# A minibinder on the tryptophan face of an HTH cro/C1-type protein

A tryptophan, the only one in the target, sat near the start of a helix at this binding site, in the company of leucines and phenylalanines. The target was an HTH cro/C1-type domain-containing protein from Eubacteriales, possibly just one domain of it, and the binder was a helical protein of 90 residues. Every structure and every effect on binding described here was computed, and none was measured.

Target sequence: MMNYAGLDKELLLERAGEFIVNARKKNGITQEGLLRLIDKGCNLNMDRNTLSLIERGRVATNWLNLMVIQHVLGFSFDDFINFVTNPDS

Starting binder: MSYTSMEKVYLMSKYGRDNIEKALKIYETFQKTGGKSLEEFEEFIKKLGEENPDKKEDAEEALKVVEFAKELGMSLEEFRKQALMAILFQ

Predicted starting complex, target first:
Amino acid sequence: MMNYAGLDKELLLERAGEFIVNARKKNGITQEGLLRLIDKGCNLNMDRNTLSLIERGRVATNWLNLMVIQHVLGFSFDDFINFVTNPDS
Amino acid sequence: MSYTSMEKVYLMSKYGRDNIEKALKIYETFQKTGGKSLEEFEEFIKKLGEENPDKKEDAEEALKVVEFAKELGMSLEEFRKQALMAILFQ
């Protein structure tokens, strides 16, 4: 298991997904609602299974998907980085 | 104008996963020394390569990433965060 500066990759993925779920819920929308807003606002048809895997920490998002999710949900990229890289113990 | 955190992660990602991973691997060892600055980390990498011929190539690759981080004005803690994000979302 690769451990980068005291963090393992699985934990990083889980925290990234957790942040996105929390941000989506703060916006008061479902996964389907988020997918619809991404399609409308960014002209990108993101697969529902992909969003679900990202939120559950099973896959890393790519840069395009991260940027469109951040754009629609309106969260700070600094807040995202800090949450992901600074786990509570 | 300074770079945003997203721009820094994106630009760092262009160095490639392998080179960033080499820097992060050396960073793990550096943390144990109690070092606190990017300048101290840079010097640690140089010394590692000079004293360990079998690690010289890895040190040279890691040094390129760290020198780039310095050009962007990163602190050591910012480098850690940005490098982790750059390899996670490739």

In the starting model, binder helix 1 lay against the target's W63, M67 and F77, while helix 2 met Y4 and A5 in the target's N-terminal loop. Binder helix 5 ran from the target's T85 and N86, across F80, I81, L12 and L13, to W63. Each step introduced mutations into the baseline, meaning the best binder so far, and was compared with it.

## Helices 5 and 1 along the hydrophobic face

Step 1 combined R80Q with L88G, and predicted affinity decreased sharply. Binder R80 had hydrogen-bonded to the target's N86 and T85 backbone, and binder L88 had rested on target K9, L12 and L13. The variant could not be placed reliably. Glutamine's shorter reach and glycine's missing side chain were both plausible causes.

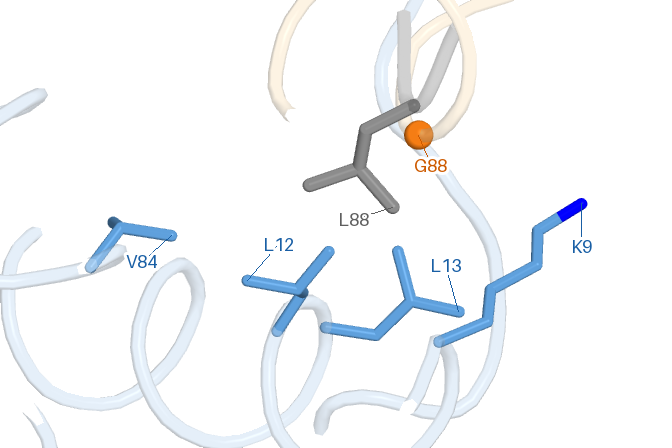
L88G near target K9, L12, L13 and V84, with the old side chain in gray, the new residue in orange and target residues in blue. Dashes in these pictures mark polar contacts in a single prediction; the description keeps to bonds found in a majority of the models.

With Q31M, M85F and F89A in step 2, the modelled interface deteriorated severely, leaving no trustworthy arrangement. Binder Q31 had made no lasting contact, but M85 had covered the target's F80, I81, V84 and T85, and F89 its T61, W63, L66 and F80. A rigid ring may have fitted poorly where methionine could bend, while alanine offered little to pack with.

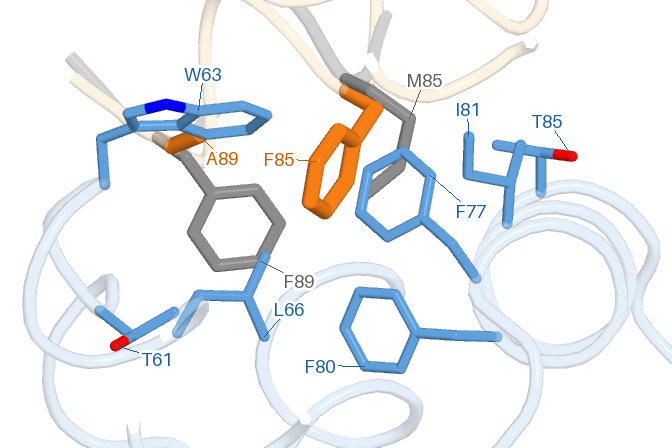
M85F and F89A with target W63, L66, F77, F80 and I81.

S13H and L84D, in step 3, were predicted to be very damaging, and the binding mode became uncertain. Binder S13 had only grazed target W63, whereas L84 had lain against target Y4 and T85. Putting a carboxylate, which is costly to shield from water, in that leucine's place seemed the likelier problem.

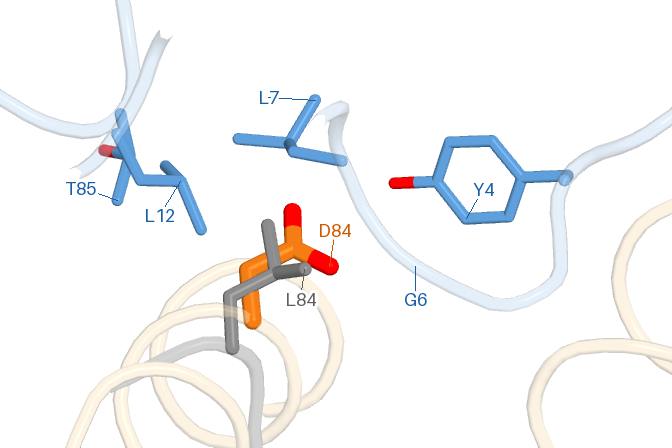
L84D among target Y4, G6, L7, L12 and T85.

Step 4, carrying S5D, Y10P and Q31R, came out behind in the prediction, again without a dependable placement. Binder S5 had hydrogen-bonded to target D78, which an aspartate would tend to repel. Binder Y10 had only brushed target W63, but proline could have disrupted helix 1. Position 31 had no stable contact to lose.

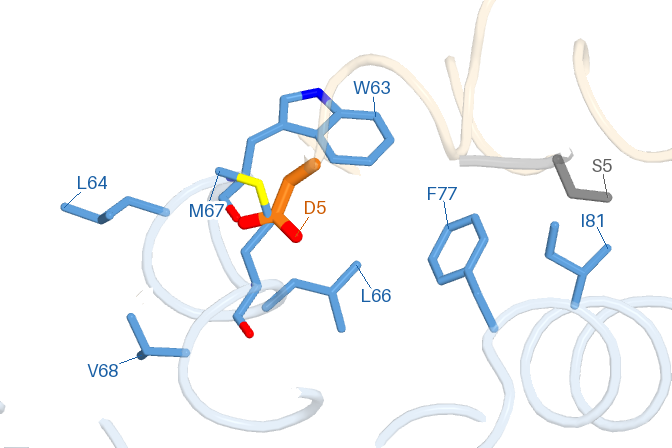
S5D laid onto the earlier design's pose, with target W63, M67, F77 and I81.

Predicted affinity fell steeply in step 5 with E21Y, M85Q and F89Y. No convincing complex emerged, so only the old contacts could be read. Binder E21 had packed and hydrogen-bonded with target Y4, and the other two mutations added polar groups facing the hydrophobic patch around target F80. The individual contributions could not be separated.

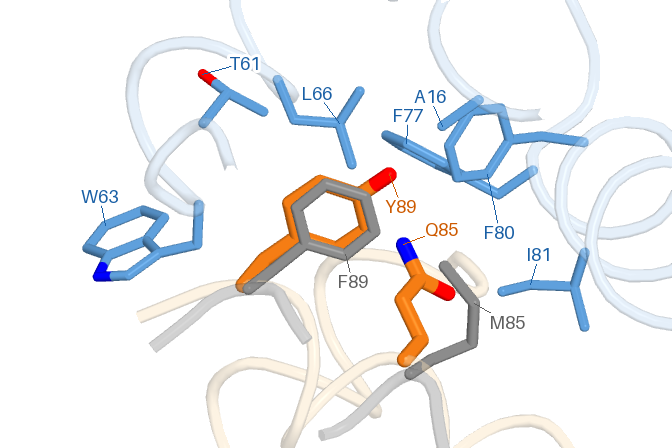
F89Y and M85Q with target T61, W63, L66, F80 and I81.

## The binder's tip beside W63

Step 6 paired E28S with F89L, and the modelled interface improved. On helix 2, binder S28 hydrogen-bonded to the backbone of target A5, where glutamate had only packed. Binder L89 kept target T61, W63 and L66 but gave up F80 and the backbone hydrogen bond to W63. Binder M6, M85 and L88 also lost some packing, so the new serine bond was the visible gain, though neither mutation was tested alone. This variant became the baseline.

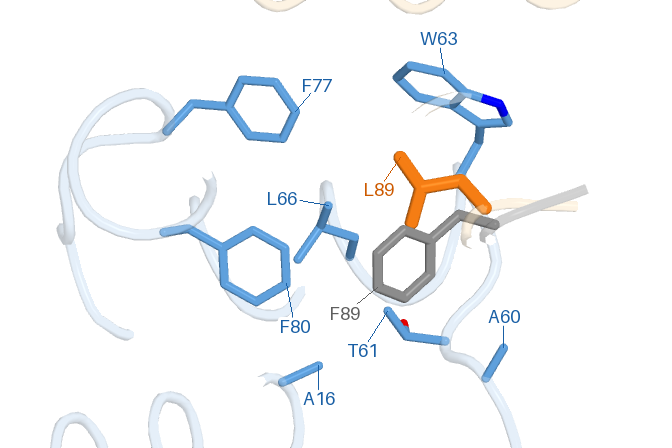
F89L beside target T61, W63, L66 and F80.

R17K, Y27F and L89Y were predicted to be tolerated in step 7, with no real change, and were not kept. Binder Y89 reached target F80 again, but K17 lost arginine's hydrogen bond to target Y4 and stayed near the like-charged target K9. Binder F27 no longer touched target A5. Gains and losses may have cancelled, and tyrosine at 89 now looked an unlikely sole cause of the step 5 result.

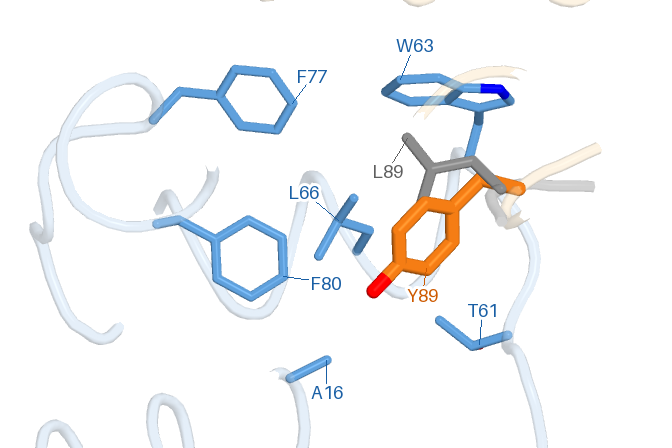
L89Y beside target T61, W63, L66 and F80.

## Helix 5 between T85 and the leucine pair

In step 8, L24F, R80Y and M85I decreased predicted affinity. Binder Y80 hydrogen-bonded to the backbone of target G6 in place of arginine's bonds to T85 and N86. Binder F24 lost leucine's packing on target Y4 and scarcely reached L7. Since binder I85 kept methionine's partners and added target T85, the contacts pointed more toward positions 24 and 80.

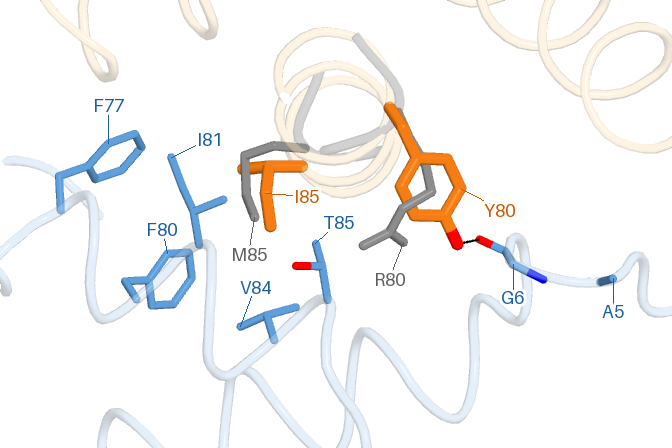
M85I and R80Y with target G6, F80, I81, V84 and T85.

Step 9 introduced K81A and L84S and came out behind in the prediction. Binder K81 had hydrogen-bonded to target N82 and leaned on T85, while alanine hardly reached the target. Binder S84 found the backbone of target G6 but lost leucine's packing on Y4 and T85. The new hydrogen bond apparently could not make up for shortening both side chains.

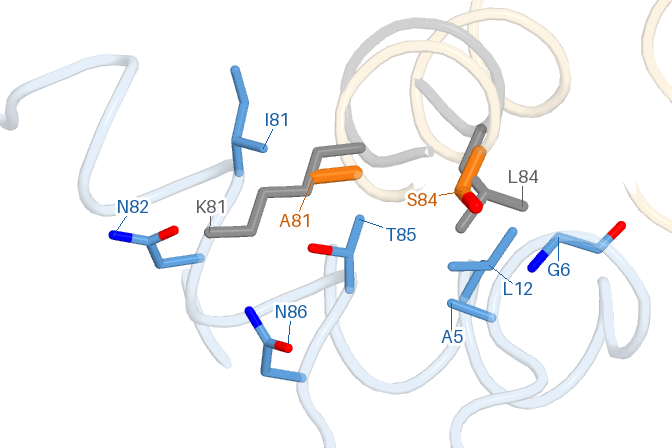
L84S and K81A with target G6, I81, N82, T85 and N86.

The modelled interface also deteriorated in step 10, with Y10H and E77K. Binder H10 packed on target W63 as tyrosine did in this baseline, and K77 lost only a marginal contact with target N86. However, binder R80 lost its bond to N86, and K81 its packing on target T85. An added positive charge may have unsettled these basic neighbours on helix 5.

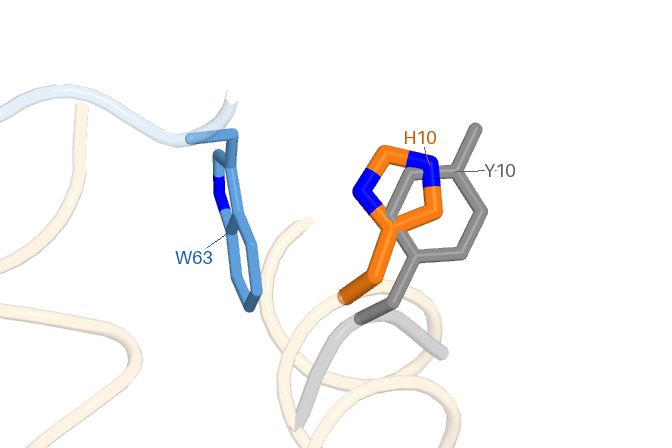
Y10H against target W63.

E21D and L84V, in step 11, were predicted to be damaging. The shorter binder D21 lost the hydrogen bond and packing with target Y4 and touched M2 instead. Binder V84 retained target Y4 and T85 and added L12, and packing grew elsewhere too. The lost grip on Y4 may have outweighed this, or valine's low helix propensity may have mattered.

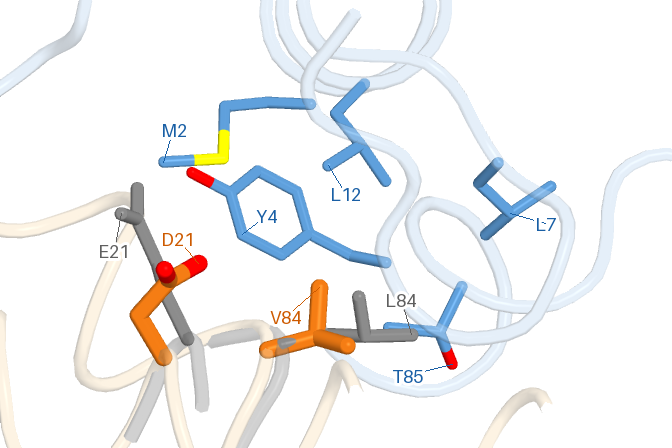
L84V and E21D with target M2, Y4, L12 and T85.

Step 12 made Q31I and L88I, and predicted affinity increased. Binder I88 packed on target L12 and L13 just as leucine had, and I31 made no persistent contact where glutamine had grazed target A5. Isoleucine may have fitted the leucine pair more closely, but the contacts did not explain the gain. Both mutations were carried forward.

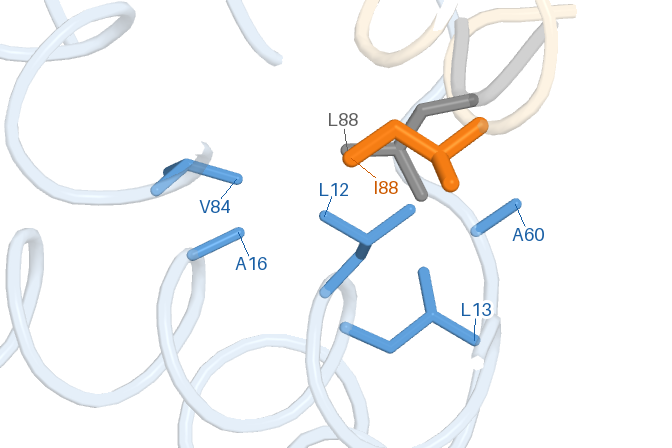
L88I against target L12, L13, A16, A60 and V84.

## Around W63 and away from the contact face

S13M, K32E and F68K came out ahead in the prediction in step 13, and all entered the baseline. Binder M13 packed on target W63, which serine had hardly reached, although V9 lost its own contact there. Binder L89 gained packing on target N62 and a backbone-to-backbone hydrogen bond with W63. Binder E32 only skimmed target M1, and K68 faced no target residue. Flexible, nonpolar methionine against the indole ring was the most plausible contributor.

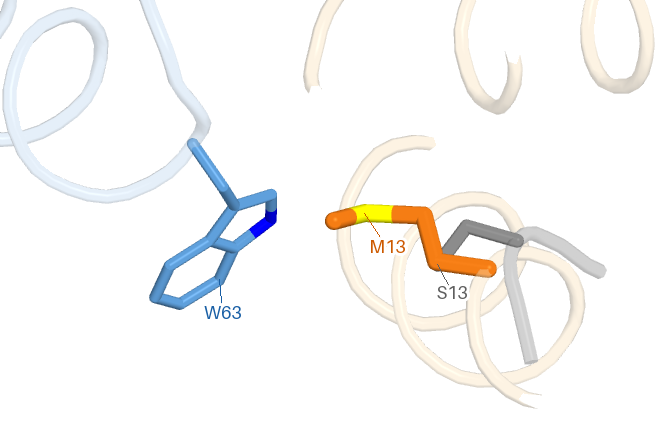
S13M against target W63.

With M6F, E32M and K81S in step 14, predicted affinity decreased greatly. Binder F6 added target L66 and M67 to methionine's W63 and F77, but L89 slipped off target N62, and M32 made no lasting contact. Binder S81 hydrogen-bonded to target T85 while losing lysine's contacts with I81 and N82. Crowding by the ring or the loss of lysine's reach could have been responsible.

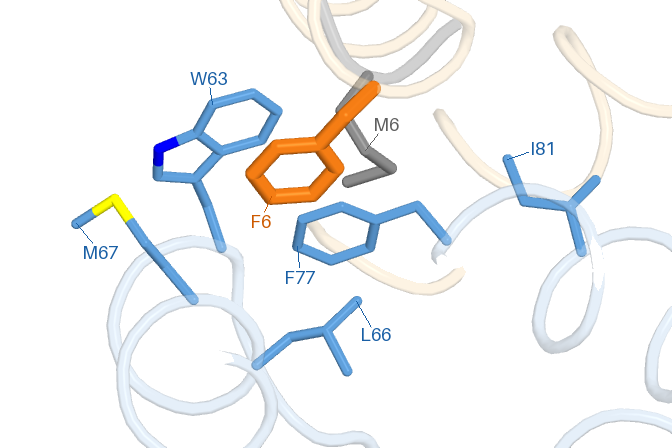
M6F among target W63, L66, M67, F77 and I81.

Step 15, T29A with A69G, was predicted to be advantageous and became the baseline. Neither binder position, on helix 2 and helix 4 respectively, held a target contact before or after. The contacts offered no explanation, though smaller side chains might have let the binder's helices settle differently.

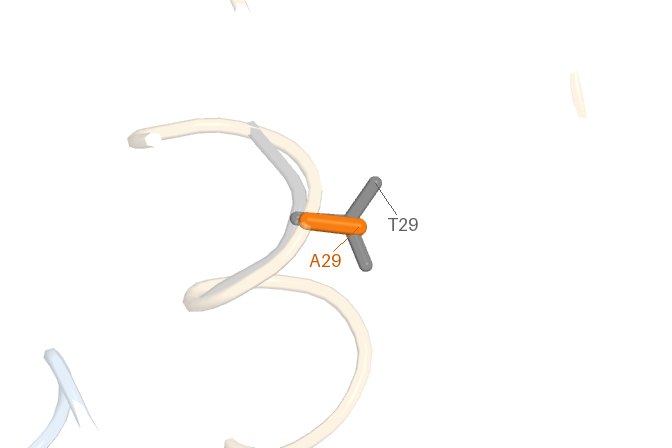
T29A, with no target residue close enough to be drawn.

Y10T, Y27L and L89K made the modelled interface deteriorate drastically in step 16, and no reliable placement remained. Binder Y10 had covered target W63, and Y27 had covered target Y4 and A5. Binder L89 had sat against target T61, W63 and L66, a largely nonpolar setting that probably suited lysine's charge poorly. Losing both aromatic rings may have added to the cost.

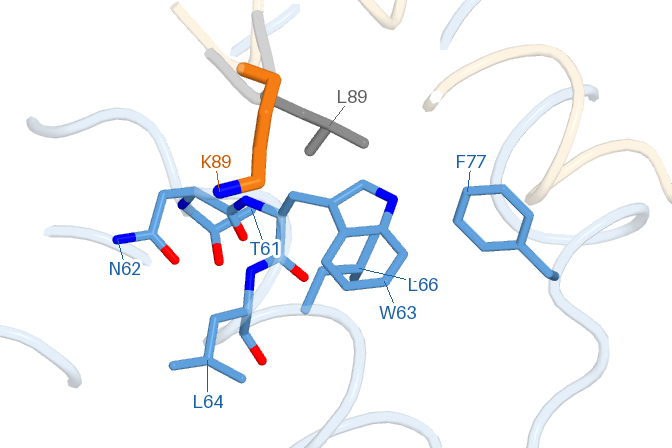
L89K laid onto the earlier design's pose, with target T61, N62, W63 and L66.

## The N-terminal loop of the target

In step 17, L24F and I31L came out behind in the prediction. Binder F24 added target Y4 to leucine's A5 and L7, and K25 also reached Y4. However, binder positions 27, 31 and 32, which touched Y4 in the baseline model, all lost it, and R80 lost a bond to the backbone of target A5. The changes may have displaced the loop. As in step 8, phenylalanine at 24 coincided with binder Y27 losing a contact there.

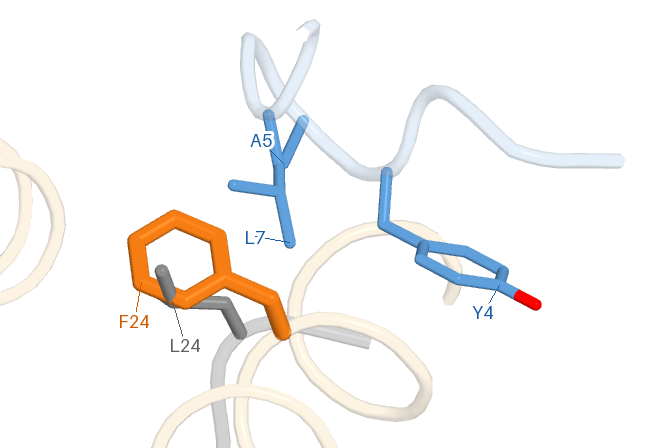
L24F beside target Y4, A5 and L7.

Step 18 combined S5A and L84F, which were predicted to be highly damaging. Binder A5 could not keep serine's hydrogen bond to target D78. Binder F84 held target L7, L12 and T85 but lost G6, while binder L24 and Y27 lost packing on the loop. The ring may have pushed the loop away from helix 2, compounding the missing bond.

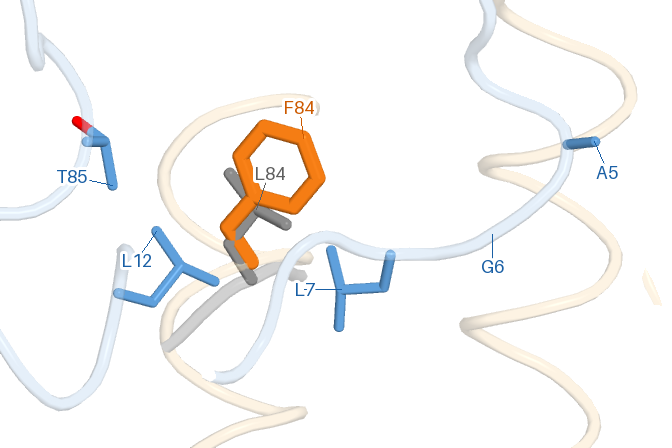
L84F among target A5, G6, L7, L12 and T85.

Predicted affinity dropped markedly with L48Y and E61K in step 19. Neither binder position, on helix 3 and helix 4, contacted the target in either form. Nevertheless, binder Y27, S28 and I31 all lost their hold on target Y4, suggesting that a change within the bundle had shifted helix 2.

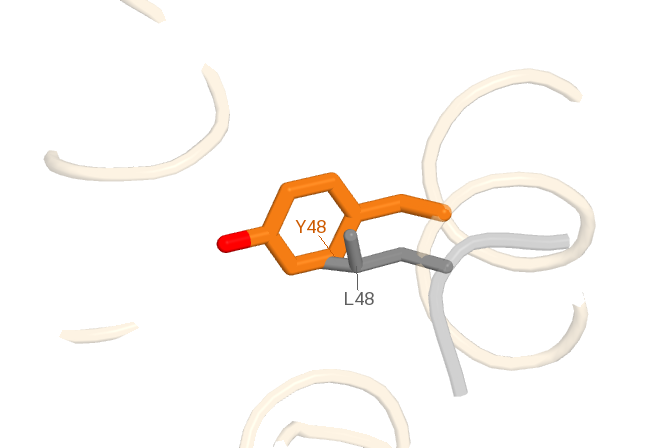
L48Y, with no target residue close enough to be drawn.

## The resulting interface

The best design was the step 15 baseline, carrying S13M, E28S, T29A, Q31I, K32E, F68K, A69G, L88I and F89L. It came out far ahead of the start in the prediction, with a confidently modelled interface.

Final binder: MSYTSMEKVYLMMKYGRDNIEKALKIYSAFIETGGKSLEEFEEFIKKLGEENPDKKEDAEEALKVVEKGKELGMSLEEFRKQALMAIILQ

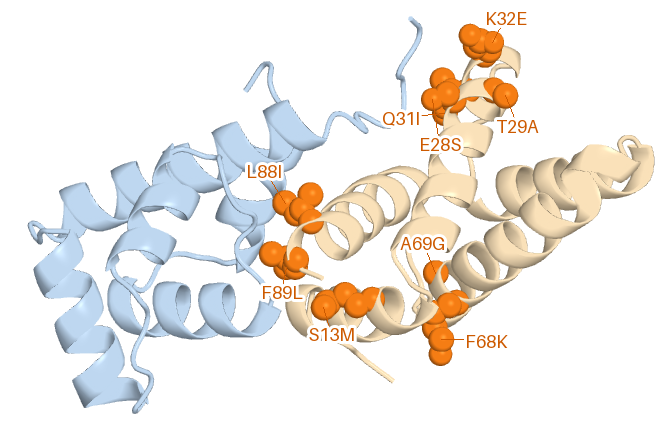
The whole final complex, with the target in pale blue, the binder in pale orange and side chains that differ from the start as orange spheres.

Because mutations always came in groups, the preferences at single positions remained inferences. The predictions favored a row of medium-sized nonpolar side chains on binder helix 5: L84 against target G6, L7, L12 and T85, M85 over target F80, I81 and V84, I88 on target L12 and L13, and L89 beside target W63 and L66. Binder M6, Y10 and M13 completed the cover around W63.

At the edges, the favored design used polar side chains with suitable reach: binder S5 to target D78, R80 to the backbones of target A5 and T85 and to N86, K81 to target N82, and E21 in a salt bridge with target K9. Binder L24, Y27, I31 and E32 cradled the target's N-terminal loop, with the small S28 bonding to its backbone.

The predictions disfavored variants with charged, polar or very small residues in the nonpolar row, although tyrosine at 89 could be tolerated. They also went against variants that replaced binder S5, R80 or K81, or put phenylalanine at 6, 24, 84 or 85. Extra contacts from a larger side chain brought no predicted benefit when neighbouring residues lost their hold on the target's W63 region or its Y4 loop.